Q: How does the starting nanobody sit on its target, a HicB family antitoxin of a type II toxin-antitoxin system from a Chloroflexota bacterium?

Target sequence: MRYTIVLEPEEDEVGGYAVSVPALPGCFSQGRTVDEALAHIREAIALHVGALRRDGERFPPDVTPIVAAVEVEPAEPQPVDATLFVDLDADEVPAGSLPG

Starting nanobody: QVQLAETGGGLVQPGGARTLSCAASESIFSKYILGWYRQAPGKPRELVAEISPLGITLYGDSLKGRFTISRDNAANTVNLQMNNLAPEDTALYYCNAYLFTYDGEEDYWGQGTQVTVSS

In silico complex, binder last:
Amino acid sequence: MRYTIVLEPEEDEVGGYAVSVPALPGCFSQGRTVDEALAHIREAIALHVGALRRDGERFPPDVTPIVAAVEVEPAEPQPVDATLFVDLDADEVPAGSLPG
Amino acid sequence: QVQLAETGGGLVQPGGARTLSCAASESIFSKYILGWYRQAPGKPRELVAEISPLGITLYGDSLKGRFTISRDNAANTVNLQMNNLAPEDTALYYCNAYLFTYDGEEDYWGQGTQVTVSS
Repeated sequence: MRYTIVLEPEEDEVGGYAVSVPALPGCFSQGRTVDEALAHIREAIALHVGALRRDGERFPPDVTPIVAAVEVEPAEPQPVDATLFVDLDADEVPAGSLPG
Repeated sequence: QVQLAETGGGLVQPGGARTLSCAASESIFSKYILGWYRQAPGKPRELVAEISPLGITLYGDSLKGRFTISRDNAANTVNLQMNNLAPEDTALYYCNAYLFTYDGEEDYWGQGTQVTVSS
């Protein structure tokens, strides 16, 4: 069986990699090298799928995340206009009006 | 055949602690995922904790951080430290050995050891 993993370099002084499995929430590991991180996540996956089998649960299908990039522009200075004073709140974000 | 020997069960007062131990042969200990399941009367068997040969752990959701699994490589044992025990922890505790295979058939169980938490 095959599960997609995501390795992320750790930026602390120790370095290394954190590993997650999109199809298995809560399945994480770490390693100081890529090879170590892969060995650890292989065992973490085996633990998680083994527990699912013991509980009589089905194995989750693999999840392949989409990796994408977007360009963002800084917000324009707001014009001084009484009809344009709008409080932007966390629930509403007009396209191209919010920085970064 | 794979043989797993559980020890450490018994009667415990609420709030007490207990350590269970599972001894395995060296070939099992070095290669298989070892762990603990429990079954209370009338309930399905549930995961308590597992530990891989490299020391990766997985715990059951109901433990609330009270249990710790560890490996003793010198003794070829896997130990379950149980703290702050409550009556709902009363169950037959089984050692389990699991090897992930392409066909998924390498799965062994001990006889179990009873832990009883008196109310």

A: All structures and binding outcomes here come from computed models of the complex, not from measurements. Numbering is sequential along each chain, with no antibody scheme.

The nanobody lies along a helical stretch of the target. Its CDR2 residues E50, S52, L54, I56 and L58 cover the area around target E43 and L47, with I33 of CDR1 alongside. In CDR3, Y98 rests on target G50 and R54, F100 meets target M1 and V49, and the G104 backbone hydrogen-bonds to target R53. Target R54 also touches framework Y37 and forms a salt bridge with the nanobody's D107.

Q: In CDR2, S52 hydrogen-bonds to target E43, P53 grazes it, and I56 lies against target H40, E43, A44 and L47. What's S52E+P53L+I56L likely to do to binding?

A: Likely diminish it. The variant has no reliable pose from which to read new contacts. A glutamate beside target E43 could bring charge repulsion, though any of the mutations may contribute.

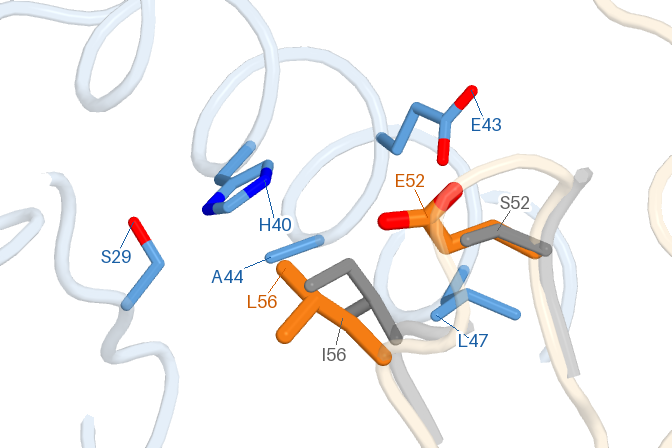
I56L and S52E overlaid on the earlier pose near target H40, E43 and L47, with old side chains gray, new ones orange and target residues blue. Each close-up shows one of several predicted models, with close polar atoms joined by dashes; the discussion ignores those that don't recur across predictions.

Q: I51 in CDR2 has no steady contact, P53 brushes target E43, and N96 in CDR3 just reaches target R54. Briefly: I51F+P53R+N96Q and binding?

A: Predicted to impair it. The nanobody's placement becomes uncertain, and such marginal original contacts don't explain why.

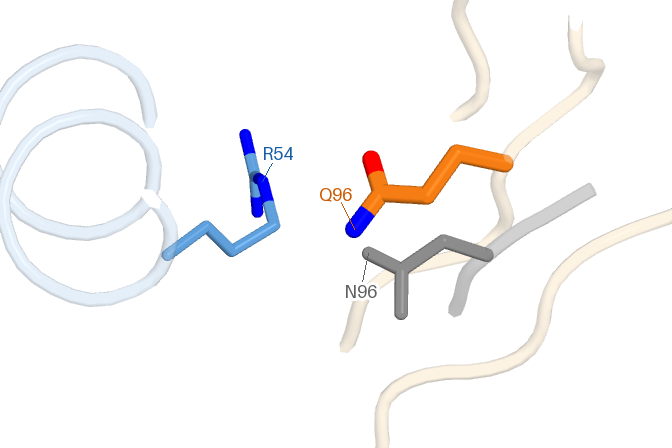
N96Q beside target R54.

Q: I33 touches target A46 and L47, L58 touches target L47 and H48, and N96 skims target R54. Should I33M+L58V+N96I go into the affinity-maturation round?

A: No; it seems to undermine predicted binding. No dependable pose emerges. Reshaping two side chains around target L47 may spoil the fit there.

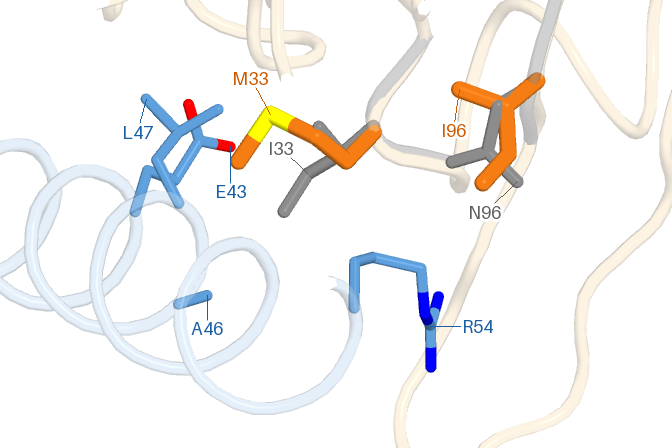
I33M and N96I overlaid on the earlier pose, with target A46, L47 and R54.

Q: L54 covers target A39, H40 and E43, with a backbone hydrogen bond to E43, while F100 sits on target M1 and V49. Does L54I+F100R strengthen or weaken the complex?

A: It's predicted to weaken it, and the new contacts are unresolved. Arginine may be a poor replacement for an aromatic ring on a hydrophobic patch, but its effect can't be separated from that of L54I.

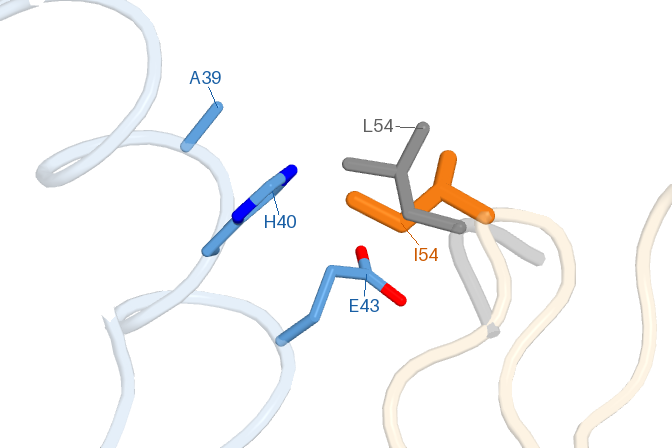
L54I with target A39, H40 and E43.

Q: In CDR2, T57 only grazes target L47, and L58 leans on target L47 and H48. What's T57M+L58Y likely to do to binding?

A: Likely reduce it. The model settles on no clear arrangement; perhaps two larger side chains crowd this part of the helix.

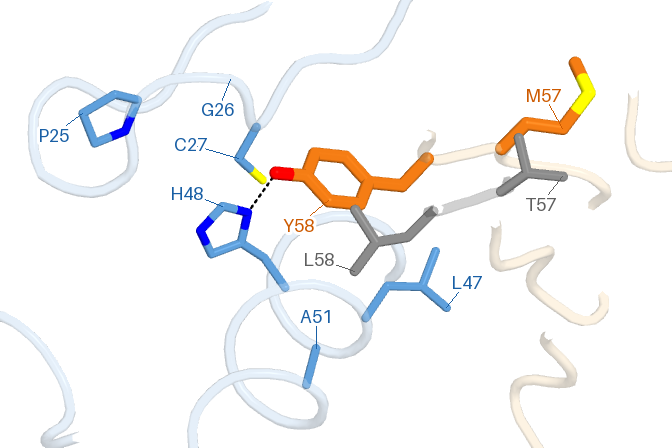
L58Y and T57M with target C27, L47, H48 and A51.

Q: I51 makes no lasting contact, L58 meets target L47 and H48, and the G104 backbone bonds to target R53. In brief: I51V+L58I+G104H and binding?

A: Expected to impair it, with no trustworthy pose. Glycine allows backbone shapes that other residues resist, so replacing it might disturb CDR3 in this design.

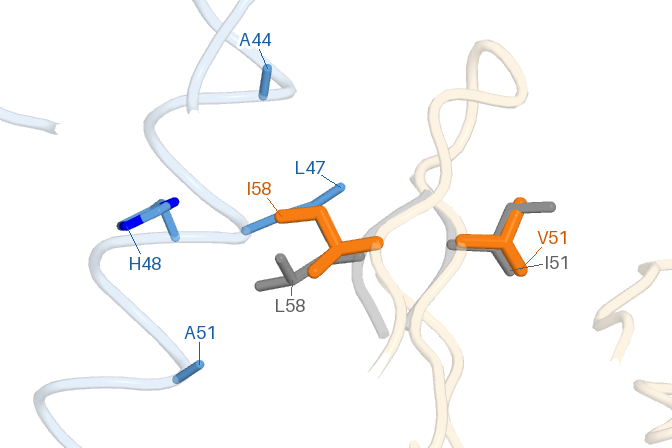
L58I and I51V with target A44, L47, H48 and A51.

Q: S52 hydrogen-bonds to target E43, and I56 nestles among target H40, E43, A44 and L47. Does S52N+I56M belong in affinity maturation?

A: No; modelled binding suffers. The pose is uncertain, but both replacements are longer, which suggests limited room between CDR2 and the helix.

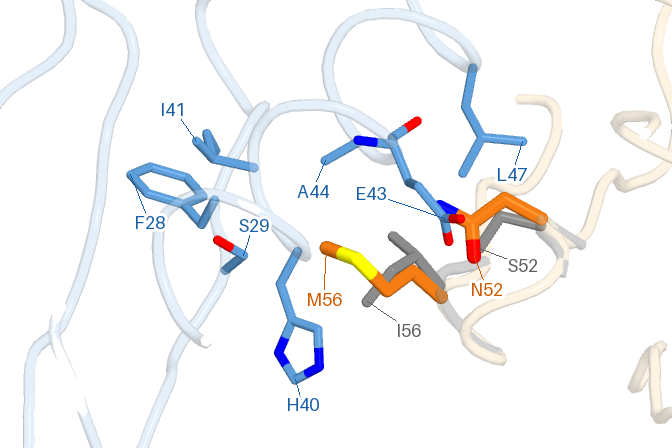
I56M and S52N overlaid on the earlier pose, with target H40, E43, A44 and L47.

Q: I51V+L58N+G104Q again changes the noncontacting I51, L58 on target L47 and H48, and G104 at target R53. Does it strengthen or weaken the complex?

A: Weakens it in the prediction, leaving no clear binding geometry. Polar asparagine would plausibly cover target L47 less well than leucine, although that mutation isn't isolated.

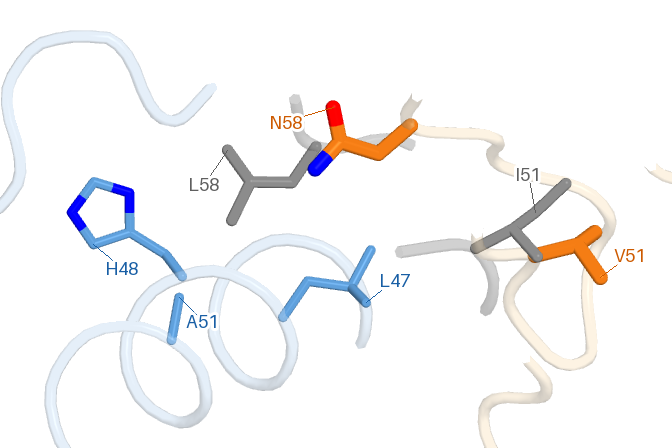
L58N and I51V with target L47, H48 and A51.

Q: I51 and P53 offer little contact, but L54 touches target A39 and H40 and bonds to target E43 through its backbone. What's I51T+P53R+L54P likely to do?

A: Likely diminish binding, so the starting nanobody remains the best design so far. The pose is unresolved. Proline lacks a backbone NH and could remove the bond to target E43.

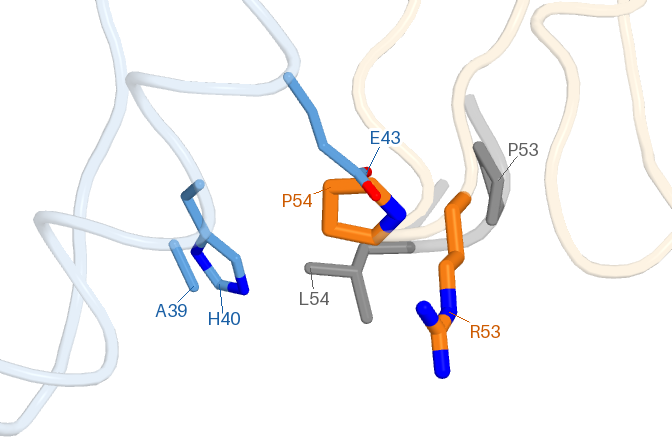
L54P and P53R overlaid on the earlier pose, with target A39, H40 and E43.

Q: S52 bonds to target E43, I56 contacts target H40, E43, A44 and L47, and F100 covers target M1 and V49. Briefly: S52G+I56V+F100W and binding?

A: Predicted to improve it greatly, making this the best design so far. G52 only brushes target E43 and L47, but the backbones of G55 and V56 now both hydrogen-bond to E43. V56 still rests on target H40, E43 and A44. W100 keeps the old ring's contacts and adds target R53 and F59, while E105 in CDR3 gains a salt bridge to target R53.

The smaller CDR2 side chains may let the backbone close around the carboxylate while tryptophan covers more surface. The credit belongs to the set.

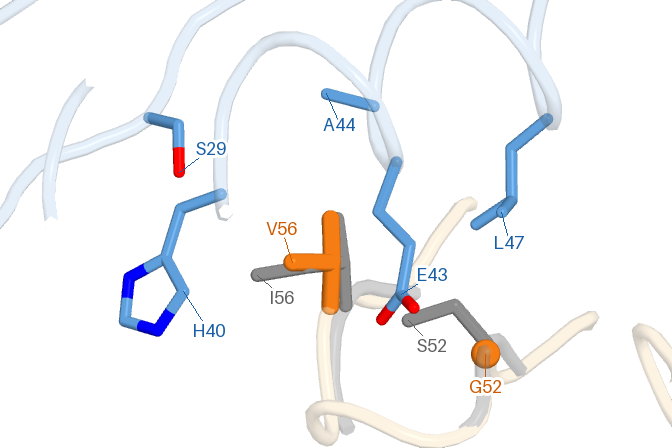
I56V and S52G with target H40, E43, A44 and L47.

Q: In that design, E50 touches target L47, L58 touches target L47 and H48, and Y98 lies on target G50 and R54. Should E50I+L58M+Y98T go into affinity maturation?

A: Optional; predicted binding seems about the same, and the set isn't kept. I50 retains target L47, M58 additionally reaches target A51, and T98 hydrogen-bonds to target R54. Those gains may offset the lost tyrosine packing.

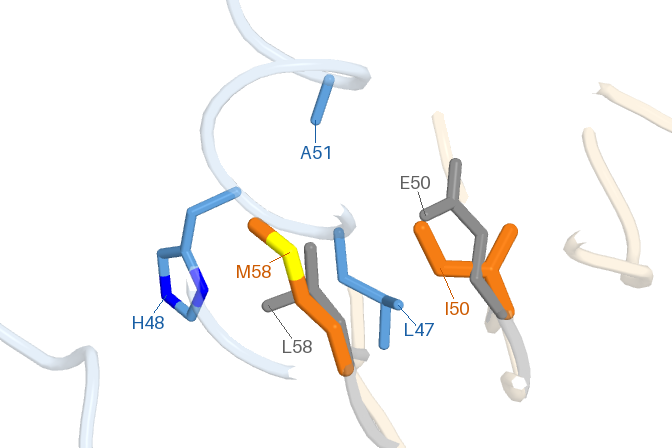
L58M and E50I with target L47, H48 and A51.

Q: L58 still meets target L47 and H48, and Y98 target G50 and R54, but G104 now has no steady partner. Does L58M+Y98T+G104V strengthen or weaken the complex?

A: Neither appreciably, by the prediction, so it isn't carried forward. M58 keeps leucine's contacts, T98 hydrogen-bonds to target R54, and V104 finds no stable partner. Elsewhere, E50 loses target L47 and W100 loses target M1, apparently at little net cost.

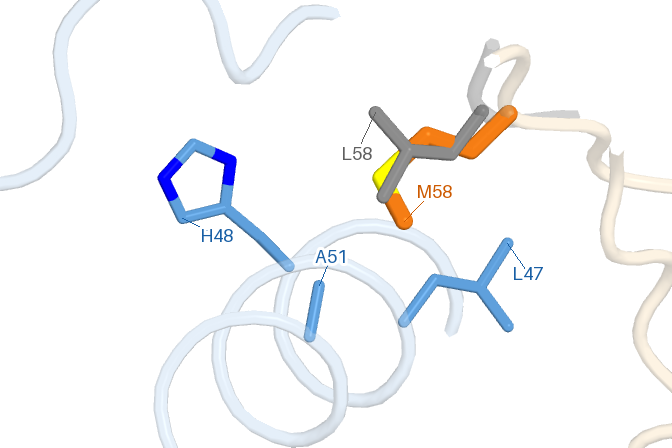
L58M with target L47, H48 and A51.

Q: L54 and V56 lie against the helix with backbone bonds to target E43, and E105 pairs with target R53. What's L54N+V56I+E105R likely to do to binding?

A: Likely diminish it sharply, with no credible pose. E105R puts a positive charge where the target presents arginine, and the other mutations may disturb the close fit of CDR2.

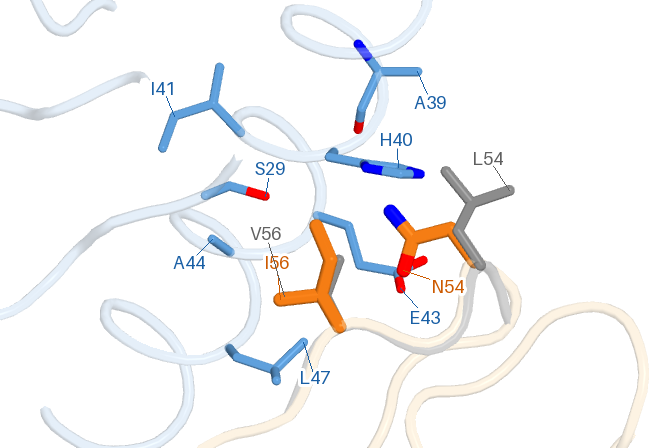
V56I and L54N overlaid on the earlier pose, with target A39, H40, E43 and A44.

Q: G52 grazes target E43 and L47, P53 grazes E43 too, and W100 spans target M1, V49, R53 and F59. In short: G52H+P53H+W100A and binding?

A: Expected to impair it severely. New contacts can't be assigned. Alanine gives up tryptophan's broad surface, and the histidines may crowd target E43.

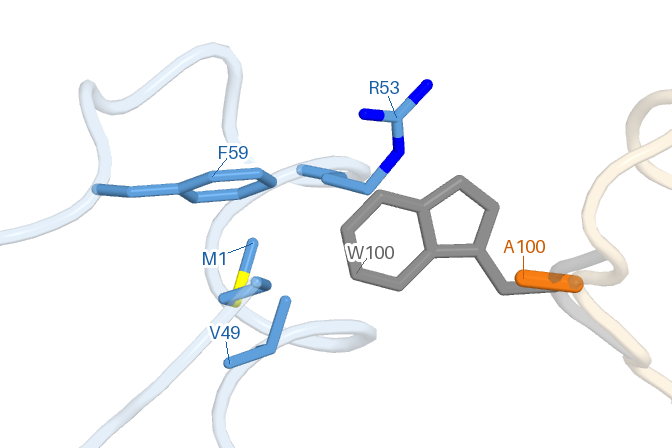
W100A overlaid on the earlier pose, with target M1, V49, R53 and F59.

Q: L54 covers target A39, H40 and E43, L58 covers target L47 and H48, and Y98 covers target G50 and R54. Should L54A+L58I+Y98P go forward?

A: No; it seems to undermine predicted binding badly, and no reliable pose remains. Alanine and proline offer less surface for packing, and proline may also distort CDR3.

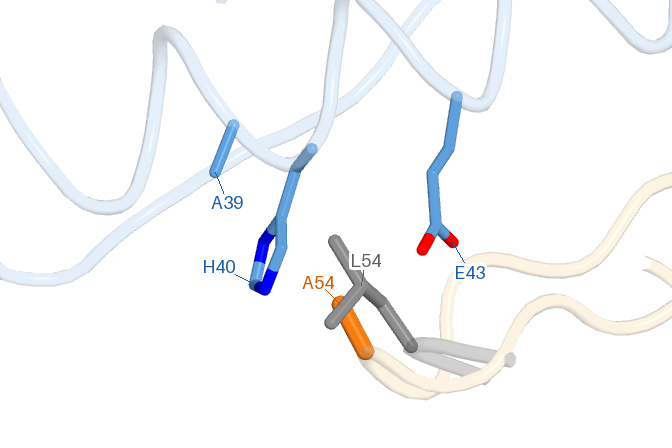
L54A with target A39, H40 and E43.

Q: E50 sits on target L47, L58 on target L47 and H48, and Y102 in CDR3 has no consistent contact. Does E50I+L58M+Y102E strengthen or weaken the complex?

A: It's predicted to strengthen it, and these mutations join the best design so far. I50 and M58 both touch target L47, with M58 also reaching target H48 and A51. E102 has no steady partner, while I33 loses target A46 and W100 loses target M1.

More hydrophobic surroundings plausibly suit target L47. However, E50I+L58M is neutral alongside Y98T, so keeping Y98, adding Y102E or both could make the difference.

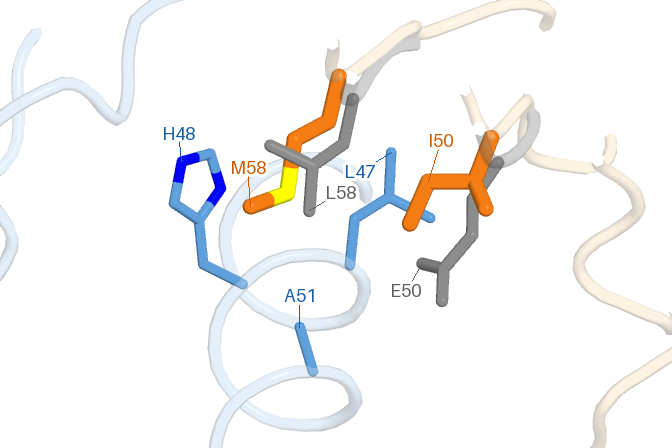
L58M and E50I beside target L47, H48 and A51.

Q: Now V56 contacts target H40, E43, A44 and L47, N96 hydrogen-bonds to target R54, and E105 pairs with target R53. What's V56Y+N96D+E105G likely to do to binding?

A: Likely reduce it greatly. The pose is too uncertain to interpret, but tyrosine may be too bulky for valine's place, and glycine cannot keep the salt bridge to target R53.

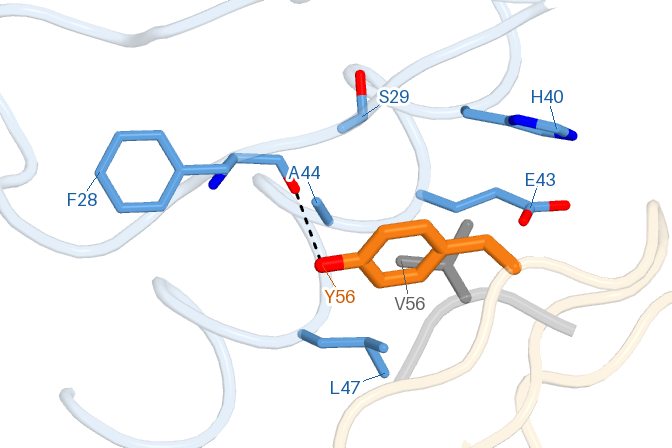
V56Y with target H40, E43, A44 and L47.

Q: L54 rests on target A39, H40 and E43, and both it and G55 make backbone bonds to E43. Briefly: L54F+G55L and binding?

A: Predicted to impair it heavily. Both backbone bonds survive, but F54 touches only target E43, losing A39 and H40. The lost packing, or strain from replacing a loop glycine, may be responsible.

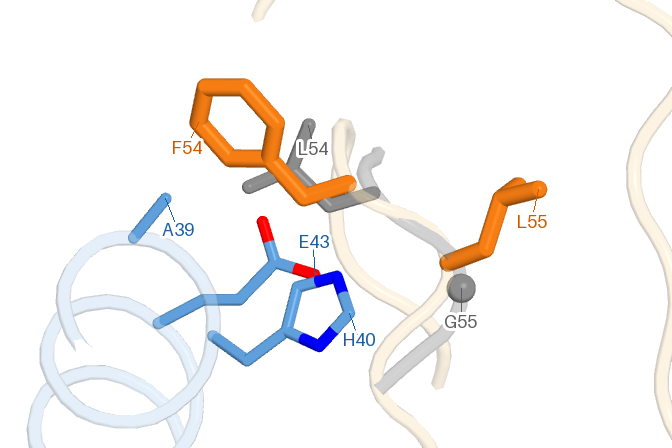
L54F and G55L with target A39, H40 and E43.

Q: N96 hydrogen-bonds to target R54, and G104 has no stable contact. Should N96D+G104V go into the affinity-maturation round?

A: Yes; it seems to boost predicted binding and becomes the best design so far. D96 forms a salt bridge with target R54, while V104 still lacks a steady partner. Adding a complementary charge with little change in size is the likelier explanation, though neither mutation is isolated. That would suggest the loss with V56Y+N96D+E105G comes from its other mutations.

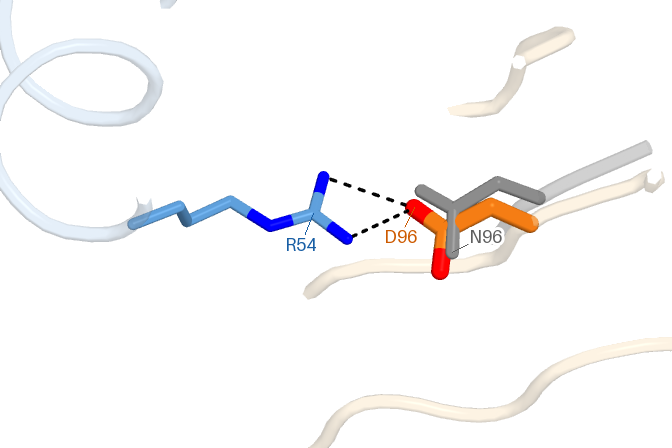
N96D beside target R54.

Q: Which design comes out best overall?

A: The one carrying E50I+S52G+I56V+L58M+N96D+F100W+Y102E+G104V. It's predicted to bind far better than the start, with a confidently modelled interface.

Its sequence: QVQLAETGGGLVQPGGARTLSCAASESIFSKYILGWYRQAPGKPRELVAIIGPLGVTMYGDSLKGRFTISRDNAANTVNLQMNNLAPEDTALYYCDAYLWTEDVEEDYWGQGTQVTVSS

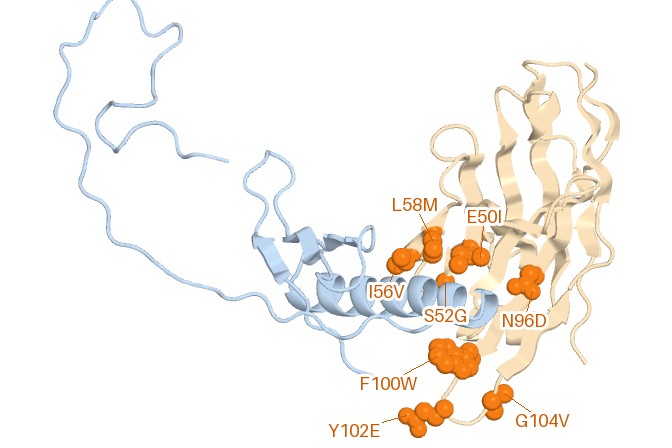
The whole final complex, with the target pale blue, the nanobody pale orange and side chains that differ from the start as orange spheres.

Q: What does this target want from a binder?

A: The predictions favor a compact CDR2 whose backbone at L54, G55 and V56 hydrogen-bonds to target E43, with G52 leaving room. They favor hydrophobic side chains around target L47, supplied by I33, I50, V56 and M58. In CDR3, they favor a broad aromatic, W100, across target V49, R53 and F59, and acids facing the arginines: E105 for target R53, and D96 and D107 for target R54. The nanobody's Y37 and Y98 also lie against R54, although threonine at 98 appears tolerable in combination.

They disfavor variants that add bulk at nanobody positions 52 or 56, replace L54, remove the aromatic at 100 or give up the acid at 105. Because the mutations come in groups, each of these preferences is an inference from combinations.